The binder covers a mixed surface on its target, a phage ABA sandwich domain-containing protein from Bacillus cereus: the exposed edge of a strand and the helices beside it, where hydrophobic side chains lie among charged ones. No structure or outcome here comes from a measurement; all are computed.

Target sequence: MKKEKYVWNKEYTWDELNNFEKDELVAIFVMELDSIVGTEPNIEWYYNKYLEGGFHYTTFLPDALTLVRVLTKDNDIQFAVKYNGKEFMCCFHSITKTPIYSCCKTLEEAICLAALRHCKIEI

Starting binder, a 71-residue minibinder: MARLELSKAFEKIIKEGNELEIIAVRNGKVYFRLKGSDDDGTHYHFYVVPIEEFEKFLQKLSKHVKKRKKK

Predicted starting complex, target first:
Amino acid sequence: MKKEKYVWNKEYTWDELNNFEKDELVAIFVMELDSIVGTEPNIEWYYNKYLEGGFHYTTFLPDALTLVRVLTKDNDIQFAVKYNGKEFMCCFHSITKTPIYSCCKTLEEAICLAALRHCKIEI
Amino acid sequence: MARLELSKAFEKIIKEGNELEIIAVRNGKVYFRLKGSDDDGTHYHFYVVPIEEFEKFLQKLSKHVKKRKKK
């Protein structure tokens, strides 16, 4: 079995990625599926599940809410959301720090971008 | 009971721009607050709801905003 996995390329911005690419970043770097997505039998499993509607973090709110549950499970990190009439603004932050919001037109996408940034992905 | 309170919370987020923040998740319930401001200053409202109702609430928010984009 041969090892293949995606490496994050800092040359891309969030808006340059399609939903599949965004969902894959979340799967790898937030949900820590890199050992699964990066191997041939596991990447085939991942793509089959994706085609069945799984791991659609940017377009299916229940999947995005899994990120909220995972990142806030210990109550050390708080999730915040607001809506300014045009975009949702989300962040994951420690209780002692000023929130830095990620802004997207959909709640799902704002959650995903905030989660990636919380996990130190420069995008 | 909890549904009536969430209806008020929905209006505060959508119409008044209040910030929702999860404070804690304990025993199958989500503890959250709404923070808002008006001419009288900053206001906080606190809510405790089952996890399932909180997730339905967020789905309602997302769905509402998606409908407005069709305008």

The binder's first strand pairs with the target's edge through backbone hydrogen bonds, binder Leu20 to target Val81 and binder Ile22 to target Phe79. Its second helix runs past the target's Leu61, Leu65, Phe88 and Leu107. Each mutant is made from the current lead, initially this design, and compared with it.

The mutant p.Asn18Glu + p.Glu55Ile is predicted to be very harmful. Binder Asn18, in a loop, only grazes the target's Val81 and Lys82, while helical Glu55 packs against target Leu65 and forms a salt bridge with target Arg69. Isoleucine cannot make that bridge, a plausible cost, but the mutant has no reliable docked model and neither substitution is tested alone.

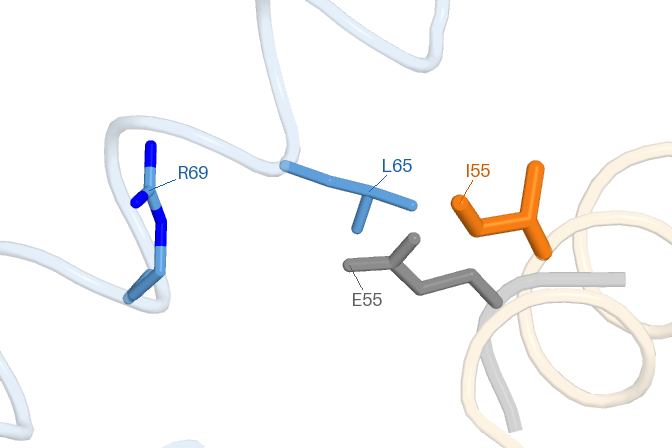
The p.Glu55Ile site with target Leu65 and Arg69, showing the old side chain in gray, the new one in orange and target residues in blue. These views use one predicted model apiece and draw its polar contacts as dashes; the text counts only contacts that most of the models share.

With p.Leu20Ile + p.Glu21Ser, the modelled interaction gets weaker. In the lead's pairing strand, Leu20 packs on target Val81, and Glu21 lies against target Gln78 and Ala80 and hydrogen-bonds to target His93. The mutant cannot be placed with confidence, so the responsible substitution is unknown.

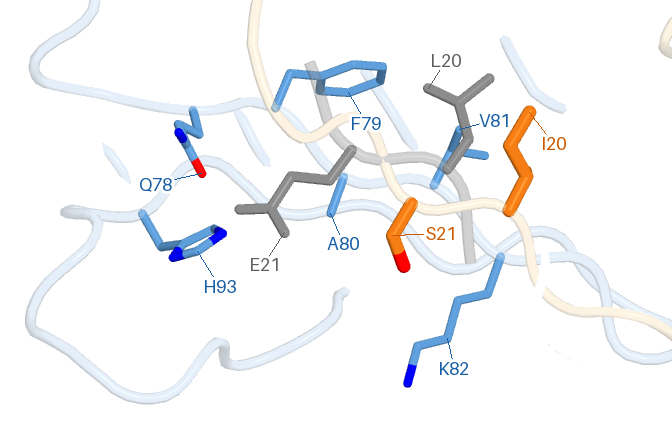
The p.Leu20Ile + p.Glu21Ser sites with the target's Gln78 to Lys82 and His93.

Combining p.Leu20Phe + p.Arg68Ala is computed to be strongly unfavorable, and leaves the binding geometry uncertain. Binder Arg68, on the second helix, hardly reaches target Tyr83, whereas Leu20 sits at the strand pairing. An aromatic ring crowding target Val81 is the likelier cause, though that is an inference.

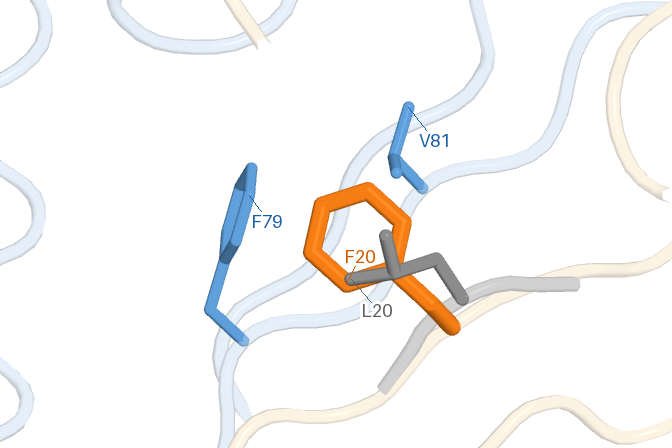
The p.Leu20Phe site with target Phe79 and Val81.

The substitution p.Ile14Val is predicted to be highly deleterious. Ile14, on the binder's first helix, rests against target Tyr83. Valine is a methylene smaller and may fail to reach the ring or to support the binder's own fold; no dependable complex emerges to distinguish these.

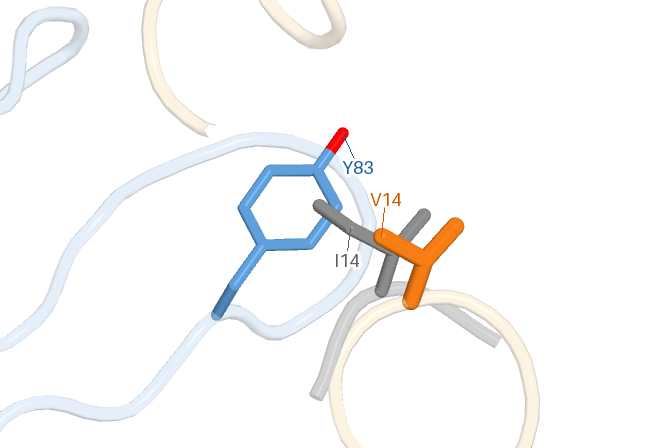
The p.Ile14Val site with target Tyr83.

For p.Glu55Asp, the modelled interaction gets much stronger. Like the glutamate, the binder's aspartate packs on target Leu65 and forms a salt bridge with target Arg69, so the contacts alone do not explain the gain. A shorter, less flexible acid may hold the same bridge at a lower entropic cost. This mutant becomes the current lead.

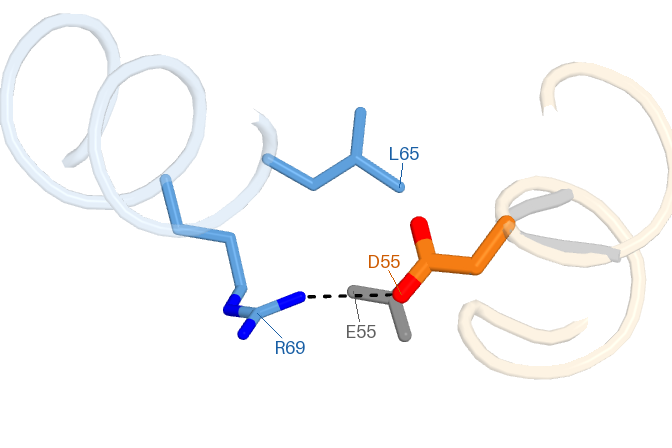
The p.Glu55Asp site with target Leu65 and Arg69.

On that background, p.Val65Ile is predicted to be very harmful. Binder Val65, on the second helix, nestles against the target's Tyr83 and Phe88. Isoleucine is just as hydrophobic, yet gives no trustworthy placement, suggesting little spare room between the rings.

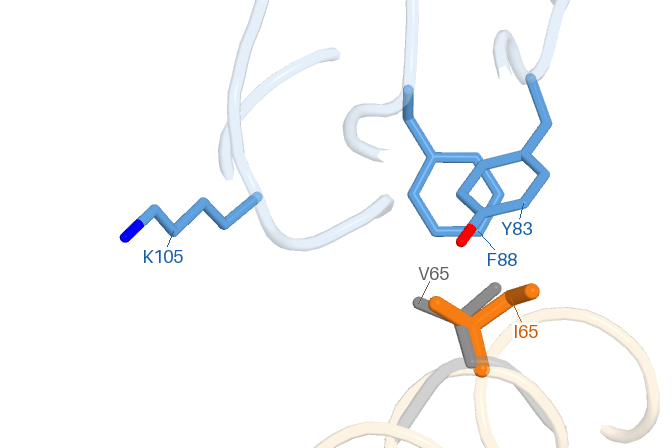
The p.Val65Ile site with target Tyr83, Phe88 and Lys105.

At the same position, p.Val65Glu is computed to be strongly unfavorable. Again the docking is uncertain. Glutamate is longer than valine and would bring a charge against the target's two aromatic rings, probably adding a desolvation cost to a poor fit.

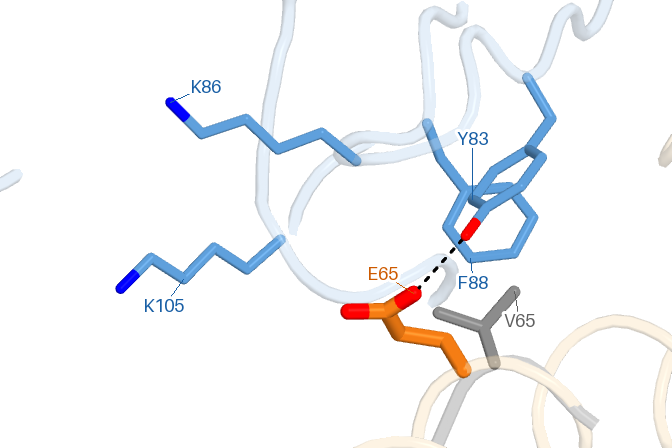
The p.Val65Glu site with target Tyr83, Lys86, Phe88 and Lys105.

The pair p.Ile23Val + p.Ala24Ser, further along the binder's first strand, is predicted to be neutral. Valine skims target Gln78 as isoleucine does, and serine gives up alanine's faint contact with target Asn75. The backbone hydrogen bond from binder Val25 to that asparagine also goes, apparently at little cost. The lead is unchanged.

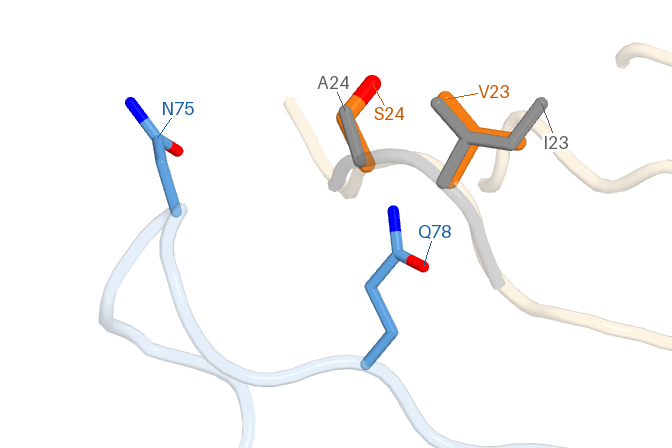
The p.Ile23Val + p.Ala24Ser sites with target Asn75 and Gln78.

Next, p.Glu21Ala is predicted to be beneficial. Binder Ala21 still packs on target Gln78 and Ala80, although the hydrogen bond to target His93 is lost, as is the one from binder Val25 to target Asn75. A methyl group may supply the useful packing without confining a carboxylate. The earlier serine is small too, but it is polar and came with a second substitution. Ala21 joins the current lead.

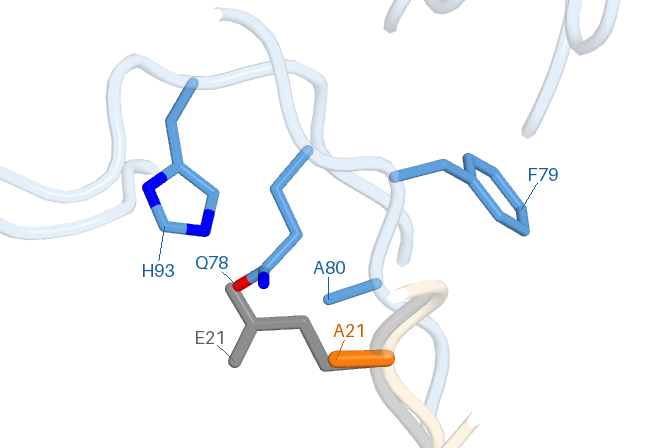
The p.Glu21Ala site with target Gln78, Phe79, Ala80 and His93.

The mutant p.Leu58Met + p.Lys69Gln, both on the binder's second helix, is computed to be favorable. In the current lead, Leu58 only brushes the target's Leu61, Leu65 and Leu107, and Lys69 makes slight contact with target Lys105 and Thr106. Flexible methionine now packs on target Leu65, while glutamine hydrogen-bonds to the backbone of target Lys105 and removes a positive charge near it. Either could account for the gain, and both are carried forward.

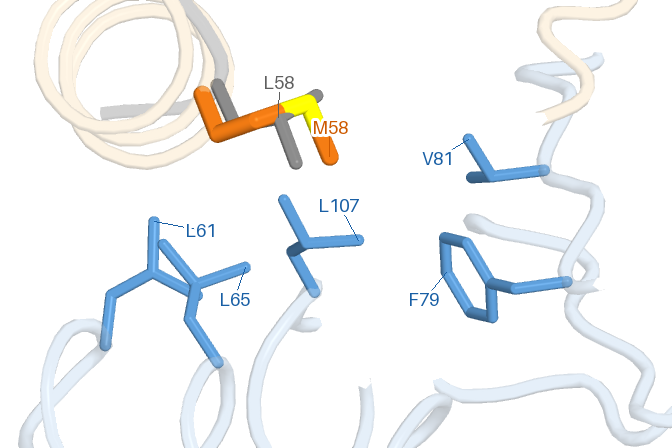
The p.Leu58Met site with target Leu61, Leu65, Phe79, Val81 and Leu107.

Introducing p.Arg33Asn is predicted to be harmless but brings no gain. Arg33, on the binder's second strand, just reaches target Gln78, and asparagine makes no lasting contact. Binder Ala21 also slips off target Ala80, with no evident penalty.

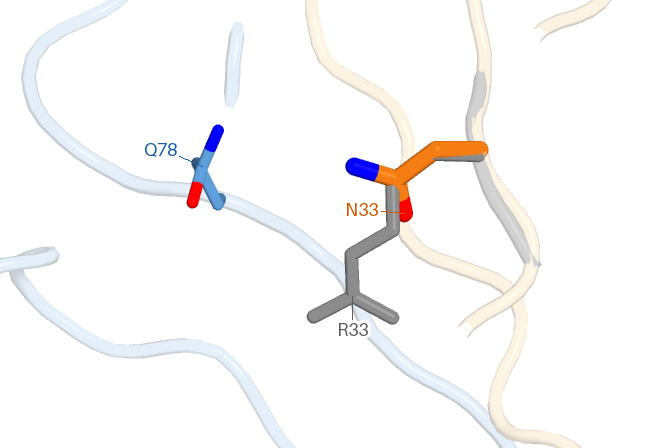
The p.Arg33Asn site with target Gln78.

With p.Ile22Val + p.Leu61Ile, the modelled interaction stays about the same. Binder Val22 keeps the backbone bond and packing with target Phe79 and adds target Val68, while binder Ile61 firms up leucine's marginal contact with target Phe88. Binder Val25 and Ile51 meet target Arg69, but binder Ile14 leaves target Tyr83 and binder Ala21 leaves target Gln78 and Ala80. Gains and losses seem to cancel, and the lead stands.

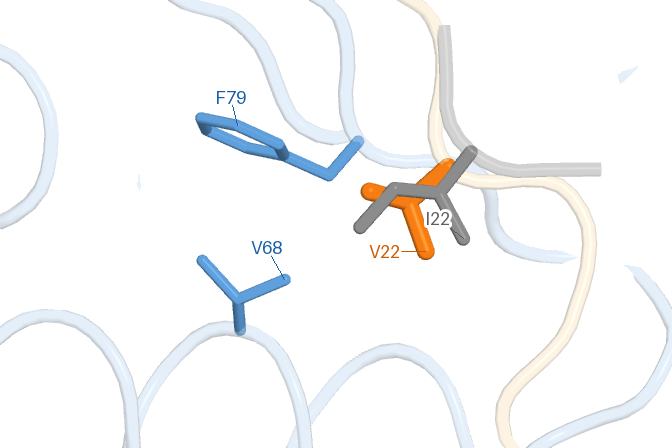
The p.Ile22Val site with target Val68 and Phe79.

The substitution p.Ser62Val is predicted to be deleterious. Ser62, on the binder's second helix, packs on target Leu107 and hydrogen-bonds to target Glu108. Valine keeps that packing and adds target Leu61, but has no hydroxyl for the glutamate. Binder Met58 also loses target Leu65, and binder Lys66 loses target Thr106, suggesting that the branched side chain unsettles the helix.

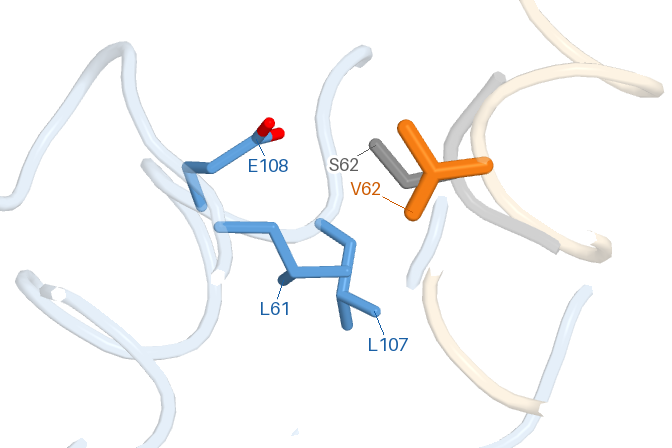
The p.Ser62Val site with target Leu61, Leu107 and Glu108.

For p.Ile23Leu, the predicted effect is neutral. The binder's isoleucine lightly touches target Asn75 and Gln78, and leucine retains only the latter. As with valine earlier, the exact shape of this peripheral side chain seems to matter little.

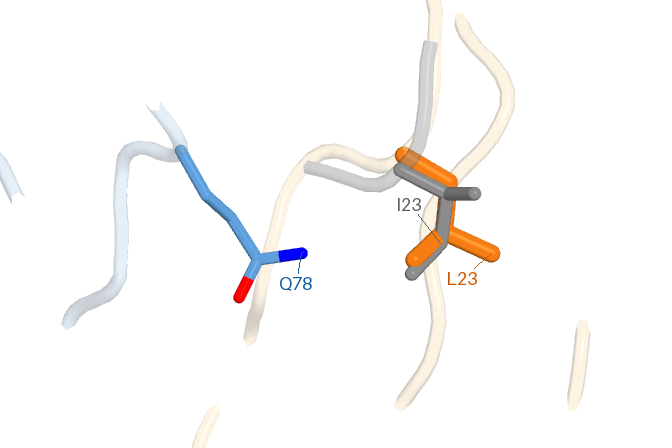
The p.Ile23Leu site with target Gln78.

Making p.Gly17Ile is computed to be unfavorable. Gly17, in the loop before the binder's first strand, scarcely meets target Lys82 and Tyr83. Isoleucine packs on that lysine, and binder Leu61 gains target Phe88, so the contacts do not explain the decline. The loop may need backbone angles that glycine adopts easily and isoleucine resists.

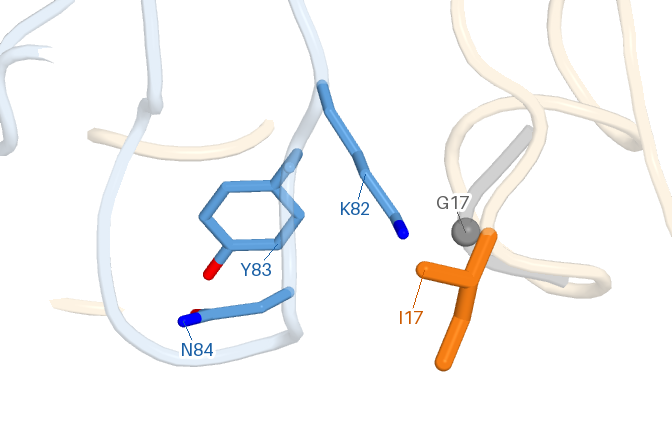
The p.Gly17Ile site with target Lys82, Tyr83 and Asn84.

With p.Ile22Glu, the modelled interaction gets much weaker. The backbone bond to target Phe79 survives, but the side chain packs on target Gln78 instead of the ring. Binder Ile23 takes up contact with Phe79, and binder Ala21 loses target Gln78 and Ala80. Since valine is tolerated here in a double mutant, this site appears to need hydrophobic packing as well as backbone pairing.

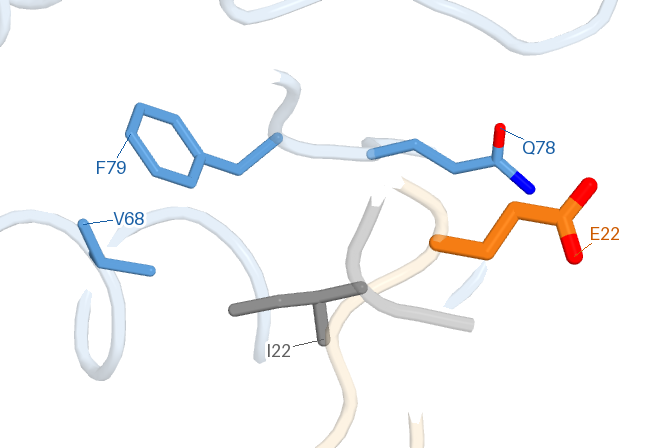
The p.Ile22Glu site with target Val68, Gln78 and Phe79.

The mutant p.Arg68Val is predicted to be neutral. Neither side chain at this position of the binder's helix holds a steady target contact. Binder Gln69 gains a hydrogen bond to the backbone of target Lys86, while binder Ala21 loses target Ala80. That the arginine is dispensable here adds to the suspicion on p.Leu20Phe in the earlier pair.

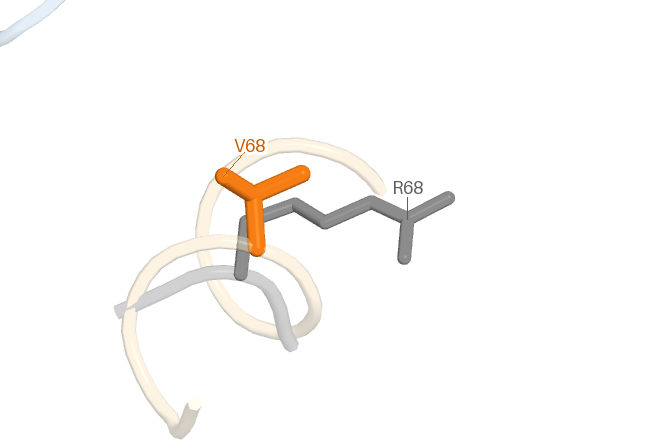
The p.Arg68Val site, with no target residue near enough to be drawn.

Similarly placed at the margin, p.Ala24Leu is computed to make no real difference. The binder's alanine barely meets target Asn75, and leucine finds no stable partner, so the added hydrophobic bulk seems to go unused.

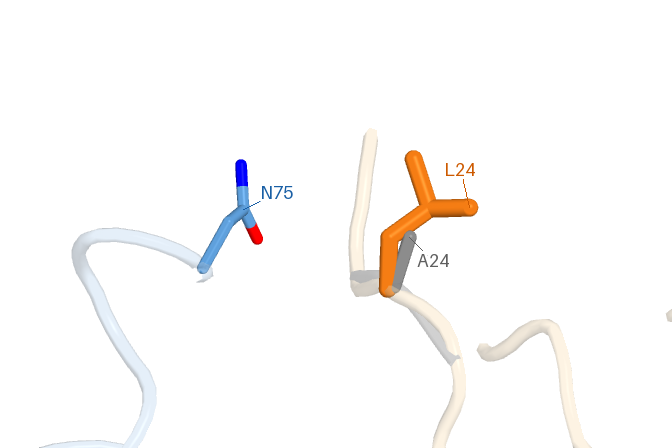
The p.Ala24Leu site with target Asn75.

The combination p.Leu20Ile + p.Val65Trp is predicted to be very harmful. Binder Ile20 preserves leucine's pairing and packing with target Val81. Binder Trp65 still packs on target Tyr83 and Phe88 and adds a backbone hydrogen bond with Tyr83. Binder Val25 and Ile51 gain target Arg69, and binder Gln69 bonds to the backbone of target Lys86, but binder Ile14 and Ala21 lose their packing. The large indole may shift the whole binder, consistent with the other replacements of Val65, although Ile20 also appears in an earlier unfavorable pair and may contribute.

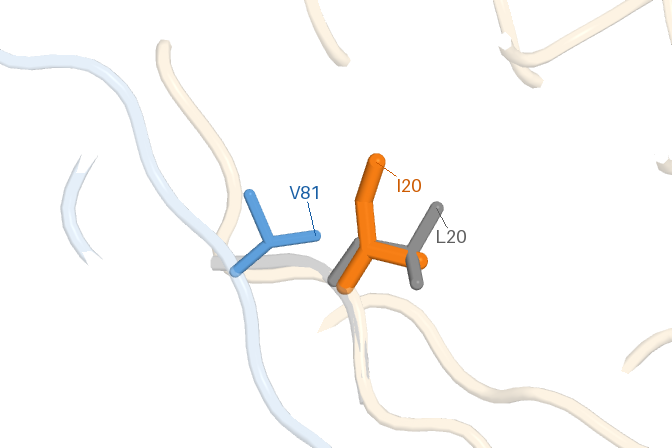
The p.Leu20Ile site with target Val81.

The best design overall is p.Glu21Ala + p.Glu55Asp + p.Leu58Met + p.Lys69Gln. Its interface is modelled with confidence, and its predicted interaction is much stronger than that of the starting binder.

Final binder: MARLELSKAFEKIIKEGNELAIIAVRNGKVYFRLKGSDDDGTHYHFYVVPIEEFDKFMQKLSKHVKKRQKK

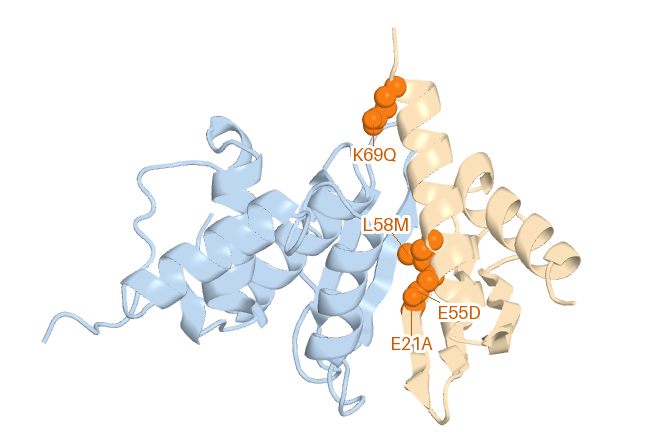
The final complex, with the target in pale blue, the binder in pale orange and side chains that differ from the start as orange spheres.

Against this target, the predictions favor a binder strand that pairs with the target's Phe79 and Val81, carrying leucine at binder position 20, alanine at 21 and a branched aliphatic residue at 22. Binder Ile14 and Val65 cover the target's aromatic patch around Tyr83 and Phe88. Along the binder's second helix, they favor a short acid at 55 facing target Arg69, serine at 62 for target Glu108, and Met58 with Gln69, whose benefit is seen only together. Binder Glu19, bonded to target Tyr101, Gln59, against target Leu61, and Lys66, bridged to target Glu108, persist in the interface but are never varied.

The predictions disfavor shortening binder Ile14, enlarging Val65, putting a charge at 22 or 65, and replacing Gly17 or Ser62 with a branched hydrophobe. Binder positions 23, 24, 33 and 68 tolerate change but show no computed gain. Additional contacts are a poor guide here: the modelled interaction seems to depend more on side chains whose size and polarity suit each site.